Target, the flagellar basal body P-ring formation protein FlgA from Paracoccaceae: MLRSLLMFAALVGAPALAGEVTARRTIPAGTVIVAADLAVSDGDAAALSSRDAMLGLEARRSIYAGRPVVPVDLGPPTLVRRNDVVSIRFKGGGLEIQTEGRALDAGGAGERIRVLNIDSRQPVSARVTAPGLVEIRR

Starting minibinder: SELENFVQGILASSPKQFREMIKQMEEKVGEEDREDIEFLRKYVERPGDFPIEEVEEILKKLIRKLEEKLKQ

Co-folded model of the target and the binder:
């Protein structure tokens, strides 16, 4: 339930909706969010809790000043970018091997991305564990 | 499935890493699996000589066996 007033709350002095976190200034895609980026209404405990949960997350798209900041637009900081050369660690059945591949998707810690090796017929799914490192577990 | 994804990842590895995987498997399986290990050794040296689907099934079979041994 969003009203046209929400779009201009900071410009016309109207407060954000209860529980809502808004961008204090434009947040470009790829920005890791800090407290200075976010605005909440004074005394709004739900909005403060939501804001605190957003600190340290990365904006997955640009968010213009005054617009709501919502969880679907946020994710873990990017640790692997598209076309990065990555180390792929395979762990399962008491086996551990490591190889190189290329990331087909960008992703942050814990996210599943597709990776491709030279001899692969199709991409395989791997989980980002560190910068440039992904893991396939069994 | 996670097993299929794991097997596809192994098949995409370099010959060097595939040989390392074979060595690790051989250290952990029994004599009844010697034929399957030797099949994989032949595969890594001449991959075009083997149907990829057969290699996939042998890898799945051996990985399942290794997982069962770890539970015991």
């Amino acid at each position: 339930m969003l009203r046209s007033l929400l779009m201009f709350a900071a410009l016309v002095g109207a407060p954000a909706l209860a529980g809502e976190v808004t961008a204090r200034r434009t947040i470009p895609a790829g920005t890791v969010i800090v407290a200075a980026d976010l605005a909440v209404s004074d005394g709004d405990a739900a909005a403060l809790s939501s804001r605190d949960a957003m600190l340290g997350l990365e904006a997955r798209r640009s968010i213009y000043a005054g617009r709501p900041v919502v969880p679907v637009d946020l994710g873990p900081p990017t640790l692997v970018r598209r076309n990065d050369v990555v180390s792929i660690r395979f762990k399962g059945g008491g086996l551990e091997i490591q190889t190189e591949g290329r990331a087909l998707d960008a992703g942050g810690a814990g996210e599943r991305i597709r990776v491709l090796n030279i001899d692969s017929r199709q991409p395989v799914s791997a989980r980002v564990t560190a910068p440039g490192l992904v893991e396939i577990r069994r | 499935s996670e097993l299929e994804n794991f097997v596809q990842g192994i098949l995409a590895s370099s010959p060097k890493q595939f040989r390392e995987m074979i060595k690790q498997m051989e250290e952990k399986v029994g004599e009844e699996d010697r034929e399957d290990i030797e099949f994989l050794r032949k595969y890594v040296e001449r991959p075009g000589d083997f149907p990829i689907e057969e290699v996939e099934e042998i890898l799945k079979k051996l990985i399942r066996k290794l997982e069962e041994k770890l539970k015991q």

Nothing was tested in the laboratory, so all structures and binding effects here are a model's predictions.

## Variant 1: position 63

The starting design served as the baseline, the best binder so far. The first mutation was I to Y at position 63, in the binder's helix 4, where the isoleucine grazed target L95 and R138.

For this variant, we'd expect weaker binding than the baseline's, and it was dropped. The complex could not be modelled reliably, so no new contacts could be read. The large ring may have been hard to accommodate here.

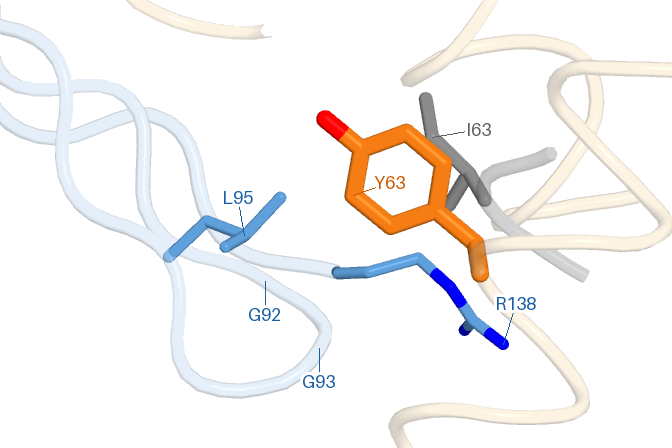
I to Y at position 63 near target G92, G93, L95 and R138, with the old side chain gray, the new one orange and target residues blue. Here and below, any dashes link polar atoms that lie close in one sampled model; the description keeps to bonds found in a majority of the models.

## Variant 2: positions 6 and 28

This variant combined F to K at position 6 with K to R at position 28. In helix 1, F6 nestled against target F90, K91, G92, I136 and R138, while K28 in helix 2 touched target G94.

Upon these mutations, the complex was predicted to form far less readily, and neither was kept. No dependable binding arrangement emerged. Replacing a well-packed ring with a positive charge beside target K91 and R138 was the likelier cause, though the mutations were not separated.

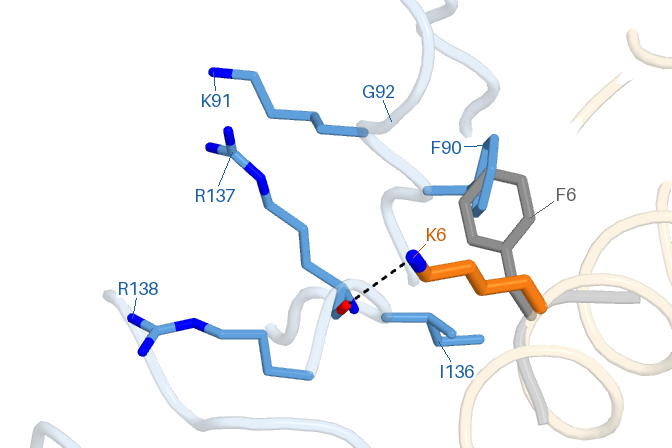
F to K at position 6, with target F90, K91, G92, I136, R137 and R138.

## Variant 3: position 5

Next came N to D at position 5, in helix 1. The asparagine rested on target S125 and hydrogen-bonded to its backbone.

Predicted binding came out about equal to the baseline, which stayed in place. D5 made no lasting contact, as might happen when a side chain can no longer donate a hydrogen bond. New contacts from binder A12 to target S120 and Q122, and from binder S14 to target D119, may have compensated.

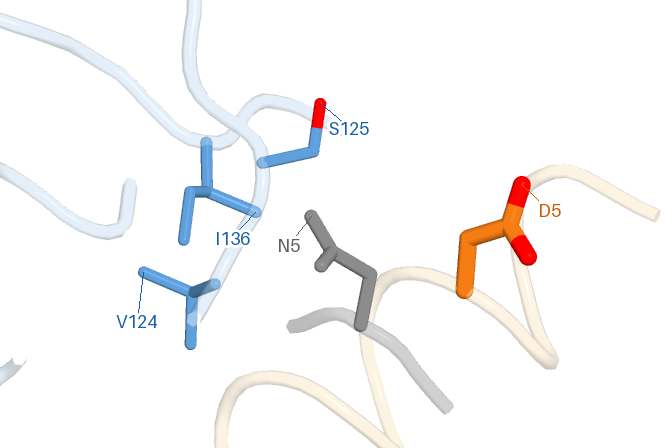
N to D at position 5, with target V124, S125 and I136.

## Variant 4: position 6

The mutation F to Y at position 6 added a hydroxyl to the ring lying against target F90, K91, G92, I136 and R138.

By the prediction, it probably improved binding, and Y6 entered the baseline. The tyrosine kept those neighbours and hydrogen-bonded to the backbone of target G92. Binder I10 also met target F90, while binder Q17 lost its bond to target T99. Preserved aromatic packing with an added polar contact may have helped in this background, although the bond's own contribution was uncertain.

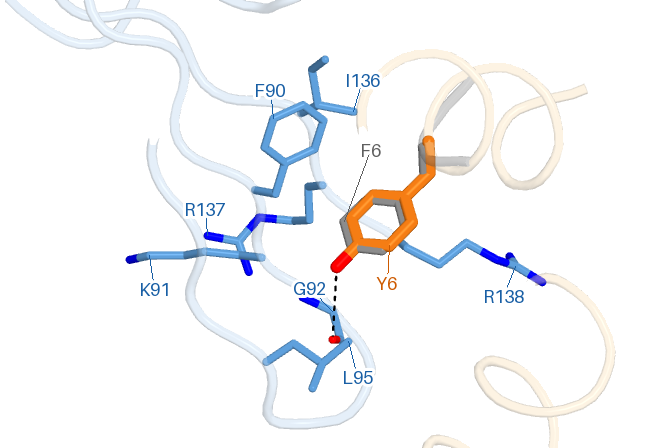
F to Y at position 6, with target F90, K91, G92, L95, I136, R137 and R138.

## Variant 5: positions 63 and 64

Helix 4 received I to L at position 63 and R to E at position 64. I63 only brushed target R138, and R64 had no consistent partner on the target.

We'd expect this variant to bind more strongly than the baseline, and both mutations were carried forward. L63 lightly touched target L95 and R138, and E64 just reached R138. Binder Y6 gained contact with target R137 but lost its bond to G92, while binder G9 and E67 formed hydrogen bonds with target N117 and G93, respectively. The helix may have settled better with leucine, or with an acid near the arginine, but this pairing could not tell which.

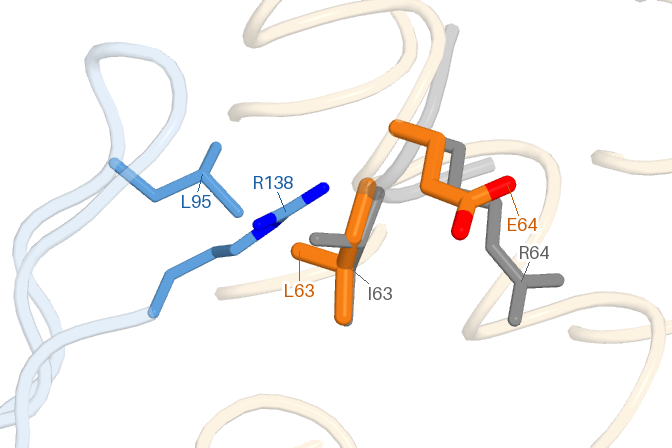
I to L at position 63 and R to E at position 64, with target L95 and R138.

## Variant 6: positions 8 and 70

Here Q to L at position 8 accompanied L to M at position 70. Q8, in helix 1, skimmed target Q122 and V124, and L70, in helix 4, leaned on target G93.

Upon this change, the modelled complex formed much less readily, so the baseline stood. L8 kept the same faint contacts, and M70 reached target G94 as well as G93. Binder E67 lost its bond to G93, but binder Y6 and Q17 gained bonds to the target's backbone. The contacts did not explain so large a decline.

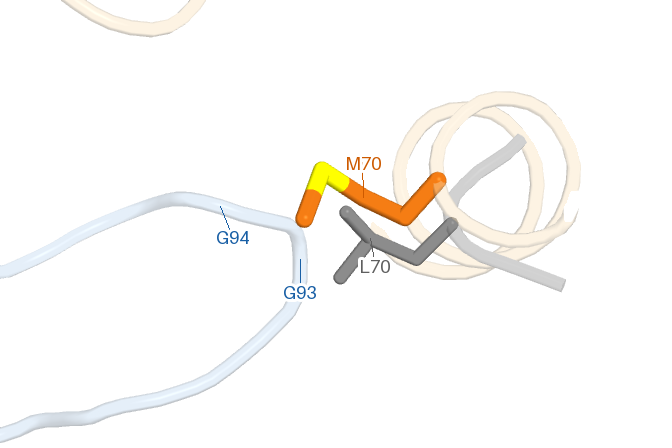
L to M at position 70, with target G93 and G94.

## Variant 7: positions 28 and 67

The mutations were K to E at position 28 and E to A at position 67. K28 lay against target G94 and L95. E67, in helix 4, touched target R138 and hydrogen-bonded to the backbone of G93.

Computed binding came out far weaker than for the baseline, and both were discarded. The binder's placement became uncertain. Alanine could neither make the side-chain bond nor complement the arginine's charge, but the charge reversal at position 28 may also have mattered.

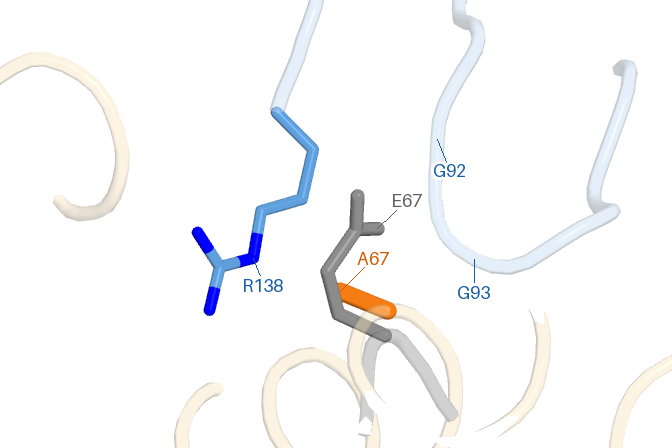
E to A at position 67 near target G92, G93 and R138, with the variant laid onto the earlier design's pose.

## Variant 8: position 64

This variant carried E to A at position 64, where the glutamate made only glancing contact with target R138.

The mutation probably impaired binding, according to the model, and E64 stayed. A64 no longer held any contact with the target, although binder Q17 gained contacts with target Q98. A longer side chain may have been useful near R138, but such a faint contact was a thin explanation.

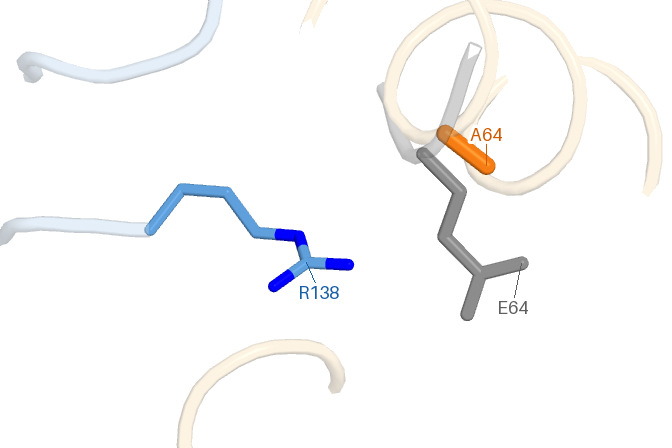
E to A at position 64, with target R138.

## Variant 9: position 13

In the loop after helix 1, the mutation was S to L at position 13. The small, polar serine had scarcely reached target N117.

For the leucine variant, we'd expect stronger binding than the baseline's, and it became the new baseline. L13 settled against target F90 and I97, probably covering hydrophobic surface that serine had left unused. Binder Y6 regained its bond to target G92 and binder A12 bonded to target S120, while a few contacts went, including the bond from binder G9 to target N117.

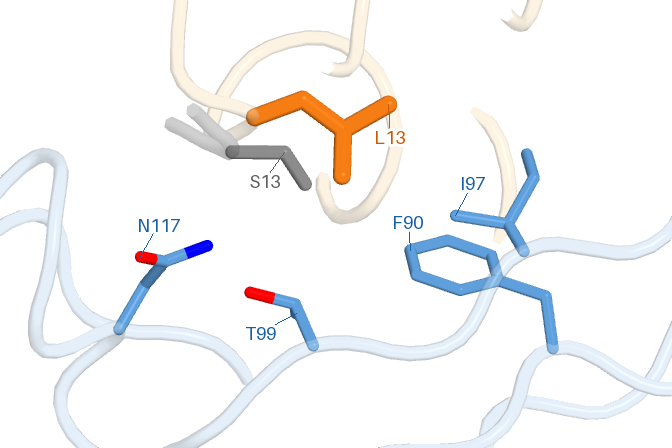
S to L at position 13, with target F90, I97, T99 and N117.

## Variant 10: position 13

The same site then received L to F at position 13, replacing the leucine that sat against target F90 and I97.

Upon this mutation, the complex was predicted to form about as readily, and L13 was retained. F13 touched the same residues. Binder I10 lost contact with target F90, while binder Q17 bonded to target T99 and N117. The patch seemed to accept either large hydrophobic side chain.

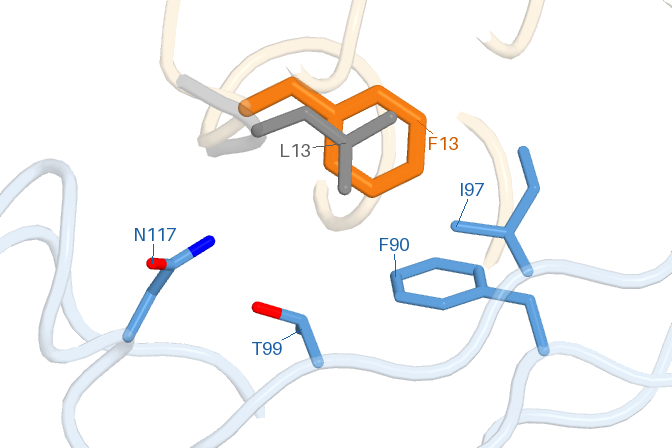
L to F at position 13, with target F90, I97, T99 and N117.

## Variant 11: positions 1 and 6

This variant paired S to D at position 1 with Y to F at position 6. The terminal S1 had no regular target contact. Y6 lay against target F90, I136, R137 and R138 and bonded to the backbone of G92.

Modelled binding came out level with the baseline, so neither was adopted. D1 stayed clear of the target. F6 lost the bond but kept the packing and also touched target K91 and G92, suggesting that the ring mattered more than its hydroxyl.

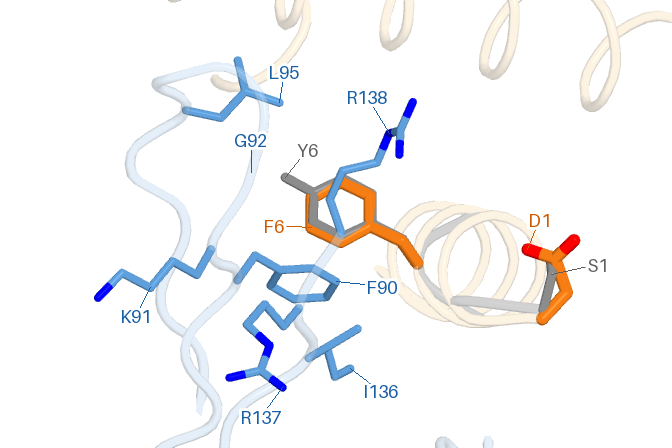
Y to F at position 6, from the variant also carrying S to D at position 1, with target F90, K91, G92, I136, R137 and R138.

## Variant 12: positions 6 and 9

Y to F at position 6 now came with G to R at position 9. Y6 had the contacts just described, and G9, also in helix 1, lay lightly against target F90, V124 and I136.

The prediction was that this pair probably impaired binding severely, and it was set aside. R9 touched target I136 and brought its positive charge close to target R112. Binder F6 and I10 lost contact with target F90, and binder N5 and A12 lost bonds to target S125 and N117, respectively. Since F6 had been tolerated in variant 11, the arginine's bulk and charge were the likely cause.

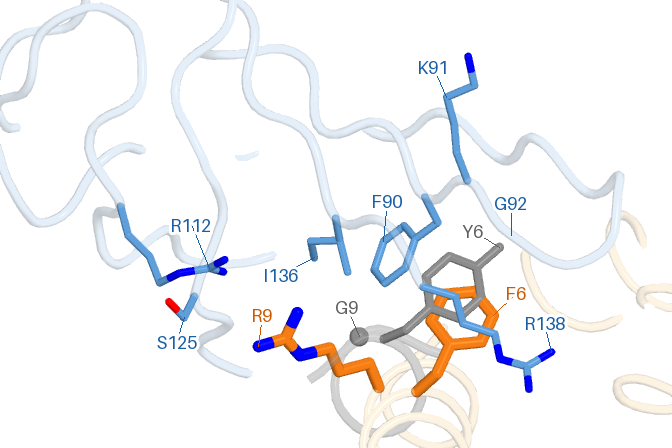
Y to F at position 6 and G to R at position 9, with target F90, R112, S125, I136 and R138.

## Variant 13: position 6

Y to F at position 6 was then made alone, removing the hydroxyl from the residue bonded to target G92.

We'd expect binding on par with the baseline's, and Y6 remained. F6 packed as in variant 11, and binder Q17 and E67 gained bonds to target T99 and G93, respectively. Tyrosine's earlier advantage thus seemed to depend on the surrounding sequence. The result also pointed to R9 as the trouble in variant 12.

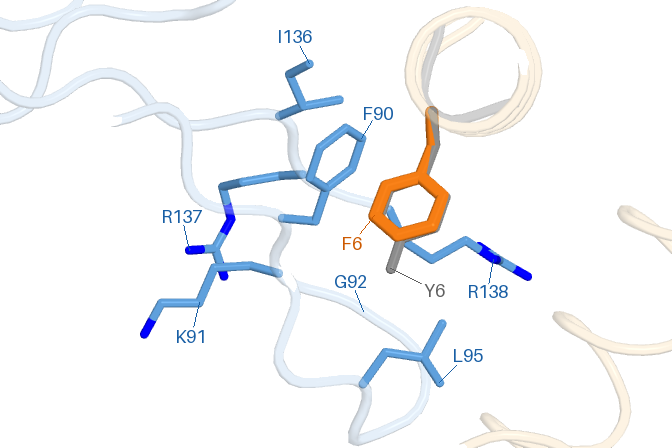
Y to F at position 6, with target F90, K91, G92, L95, I136, R137 and R138.

## Variant 14: positions 13 and 63

The mutations were L to N at position 13 and L to E at position 63. L13 covered target F90 and I97, while L63 grazed target L95 and R138.

Upon these mutations, the predicted complex formed far less readily, and both leucines stayed. The binder shifted on the target, leaving N13 just touching target S120 and E63 without a stable contact. Binder L3 left target R138, and binder N5 and Y6 lost their bonds to the target's backbone. Lost hydrophobic packing probably contributed, though the blame could not be divided between the sites.

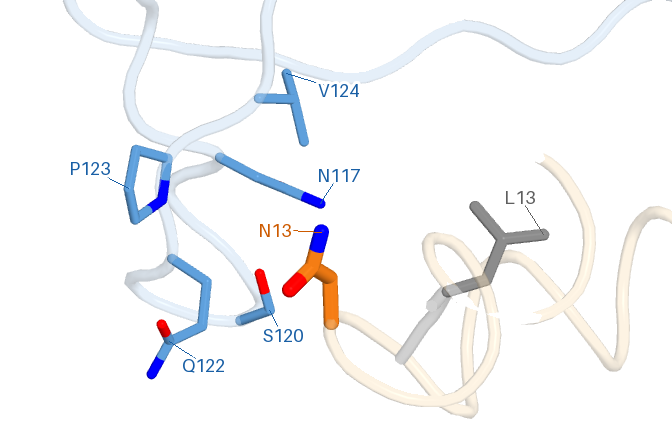
L to N at position 13 near target N117, S120, Q122, P123 and V124, with the old binder laid onto the new pose.

## Variant 15: position 64

The mutation E to I at position 64 put a branched hydrocarbon in place of the acid that brushed target R138.

Predicted binding came out much the same as for the baseline, which was unchanged. I64 brushed R138 too, and binder Q17 gained a bond to target T99. A negative charge did not appear necessary here.

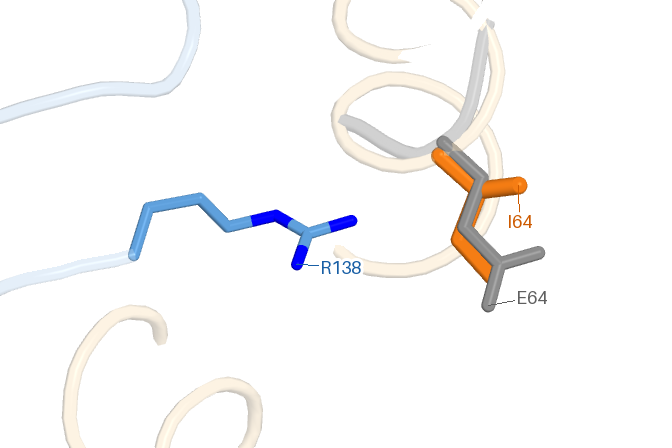
E to I at position 64, with target R138.

## Variant 16: position 64

E to R at position 64 restored the starting residue, reversing the charge at the edge of target R138.

In the model, this probably made no difference to binding, and E64 was kept. R64 made a similarly light contact, and binder N5 regained its packing against target S125. Of the residues tried here, only the short alanine fared worse, so reach may have mattered more than charge. This also hinted that L63 drove the gain in variant 5, although the background had since changed.

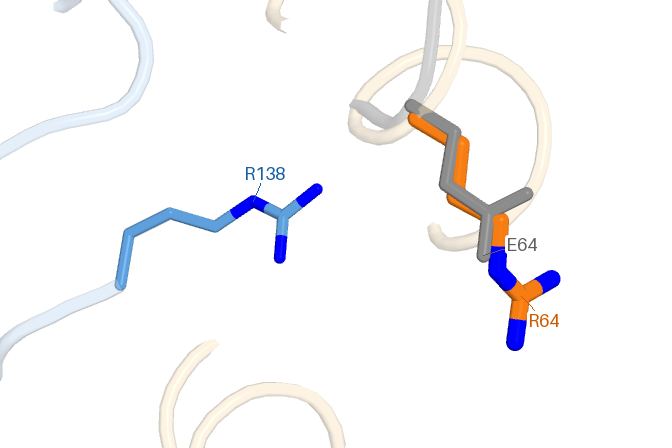
E to R at position 64, with target R138.

## Variant 17: positions 2 and 66

This variant joined E to R at position 2 with L to I at position 66. E2, in helix 1, skimmed target R137 and R138, and L66, in helix 4, rested on target L95.

For this pair, we'd expect binding comparable to the baseline's, and neither was taken up. R2 lay against target R138 and bonded to its backbone. I66 left target L95 and only grazed G93 and G94, and binder I10 lost target F90. The gains and losses may have cancelled.

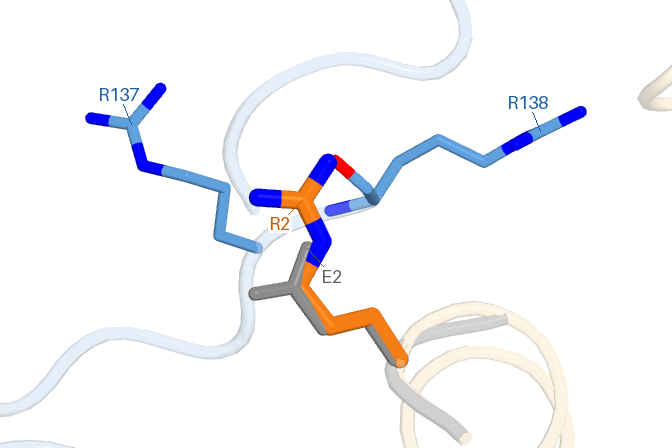
E to R at position 2, with target R137 and R138.

## Variant 18: position 21

In helix 2, the mutation was M to V at position 21. The methionine spanned target L95 and I97.

Upon this mutation, the modelled complex formed as readily as before, and M21 stayed. The shorter valine held I97 but no longer reached L95. New contacts from binder L13 and Q17 to target T99 may have made up the difference.

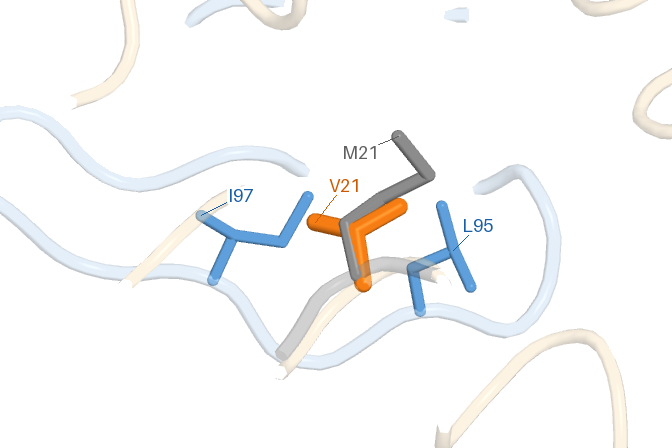
M to V at position 21, with target L95 and I97.

## The resulting design and the target's preferences

The best design overall was variant 9, which carried F to Y at position 6, S to L at position 13, I to L at position 63 and R to E at position 64. It was predicted to bind far better than the starting design, with a confidently modelled interface.

Final sequence: SELENYVQGILALSPKQFREMIKQMEEKVGEEDREDIEFLRKYVERPGDFPIEEVEEILKKLLEKLEEKLKQ

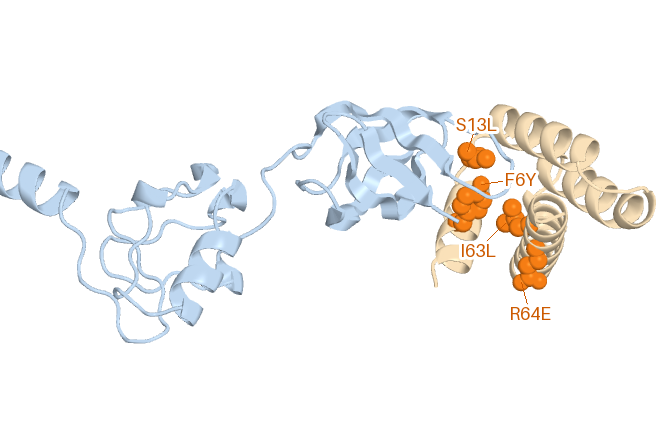
The whole final complex, with the target pale blue, the binder pale orange and side chains that differ from the start as orange spheres.

The predictions favored hydrophobic cover over target F90, L95, I97 and I136. That meant an aromatic ring at binder position 6, either Y or F, and a large nonpolar residue at position 13, either L or F. Binder I10, M21, M25 and L66 completed the cover, and valine was tolerated at 21.

Polar contacts surrounded this patch. Binder N5 bonded to the backbone of target S125, though it was replaceable, and binder Q24 to that of target E96. The backbone of binder A12 bonded to target N117 and S120. Target R138 met binder L3 and formed a salt bridge with binder E67. Nearby, the predictions favored leucine at binder position 63 and accepted E, I or R at 64.

They argued against tyrosine at binder position 63, alanine at 64, and a bulky positive residue at 9, close to target R112. Large predicted losses also came with pairs of mutations that removed the ring at 6, made 13 and 63 polar, changed K28 and E67 together, or placed L at 8 with M at 70. Those pairs were best avoided, though no single member was shown to be responsible.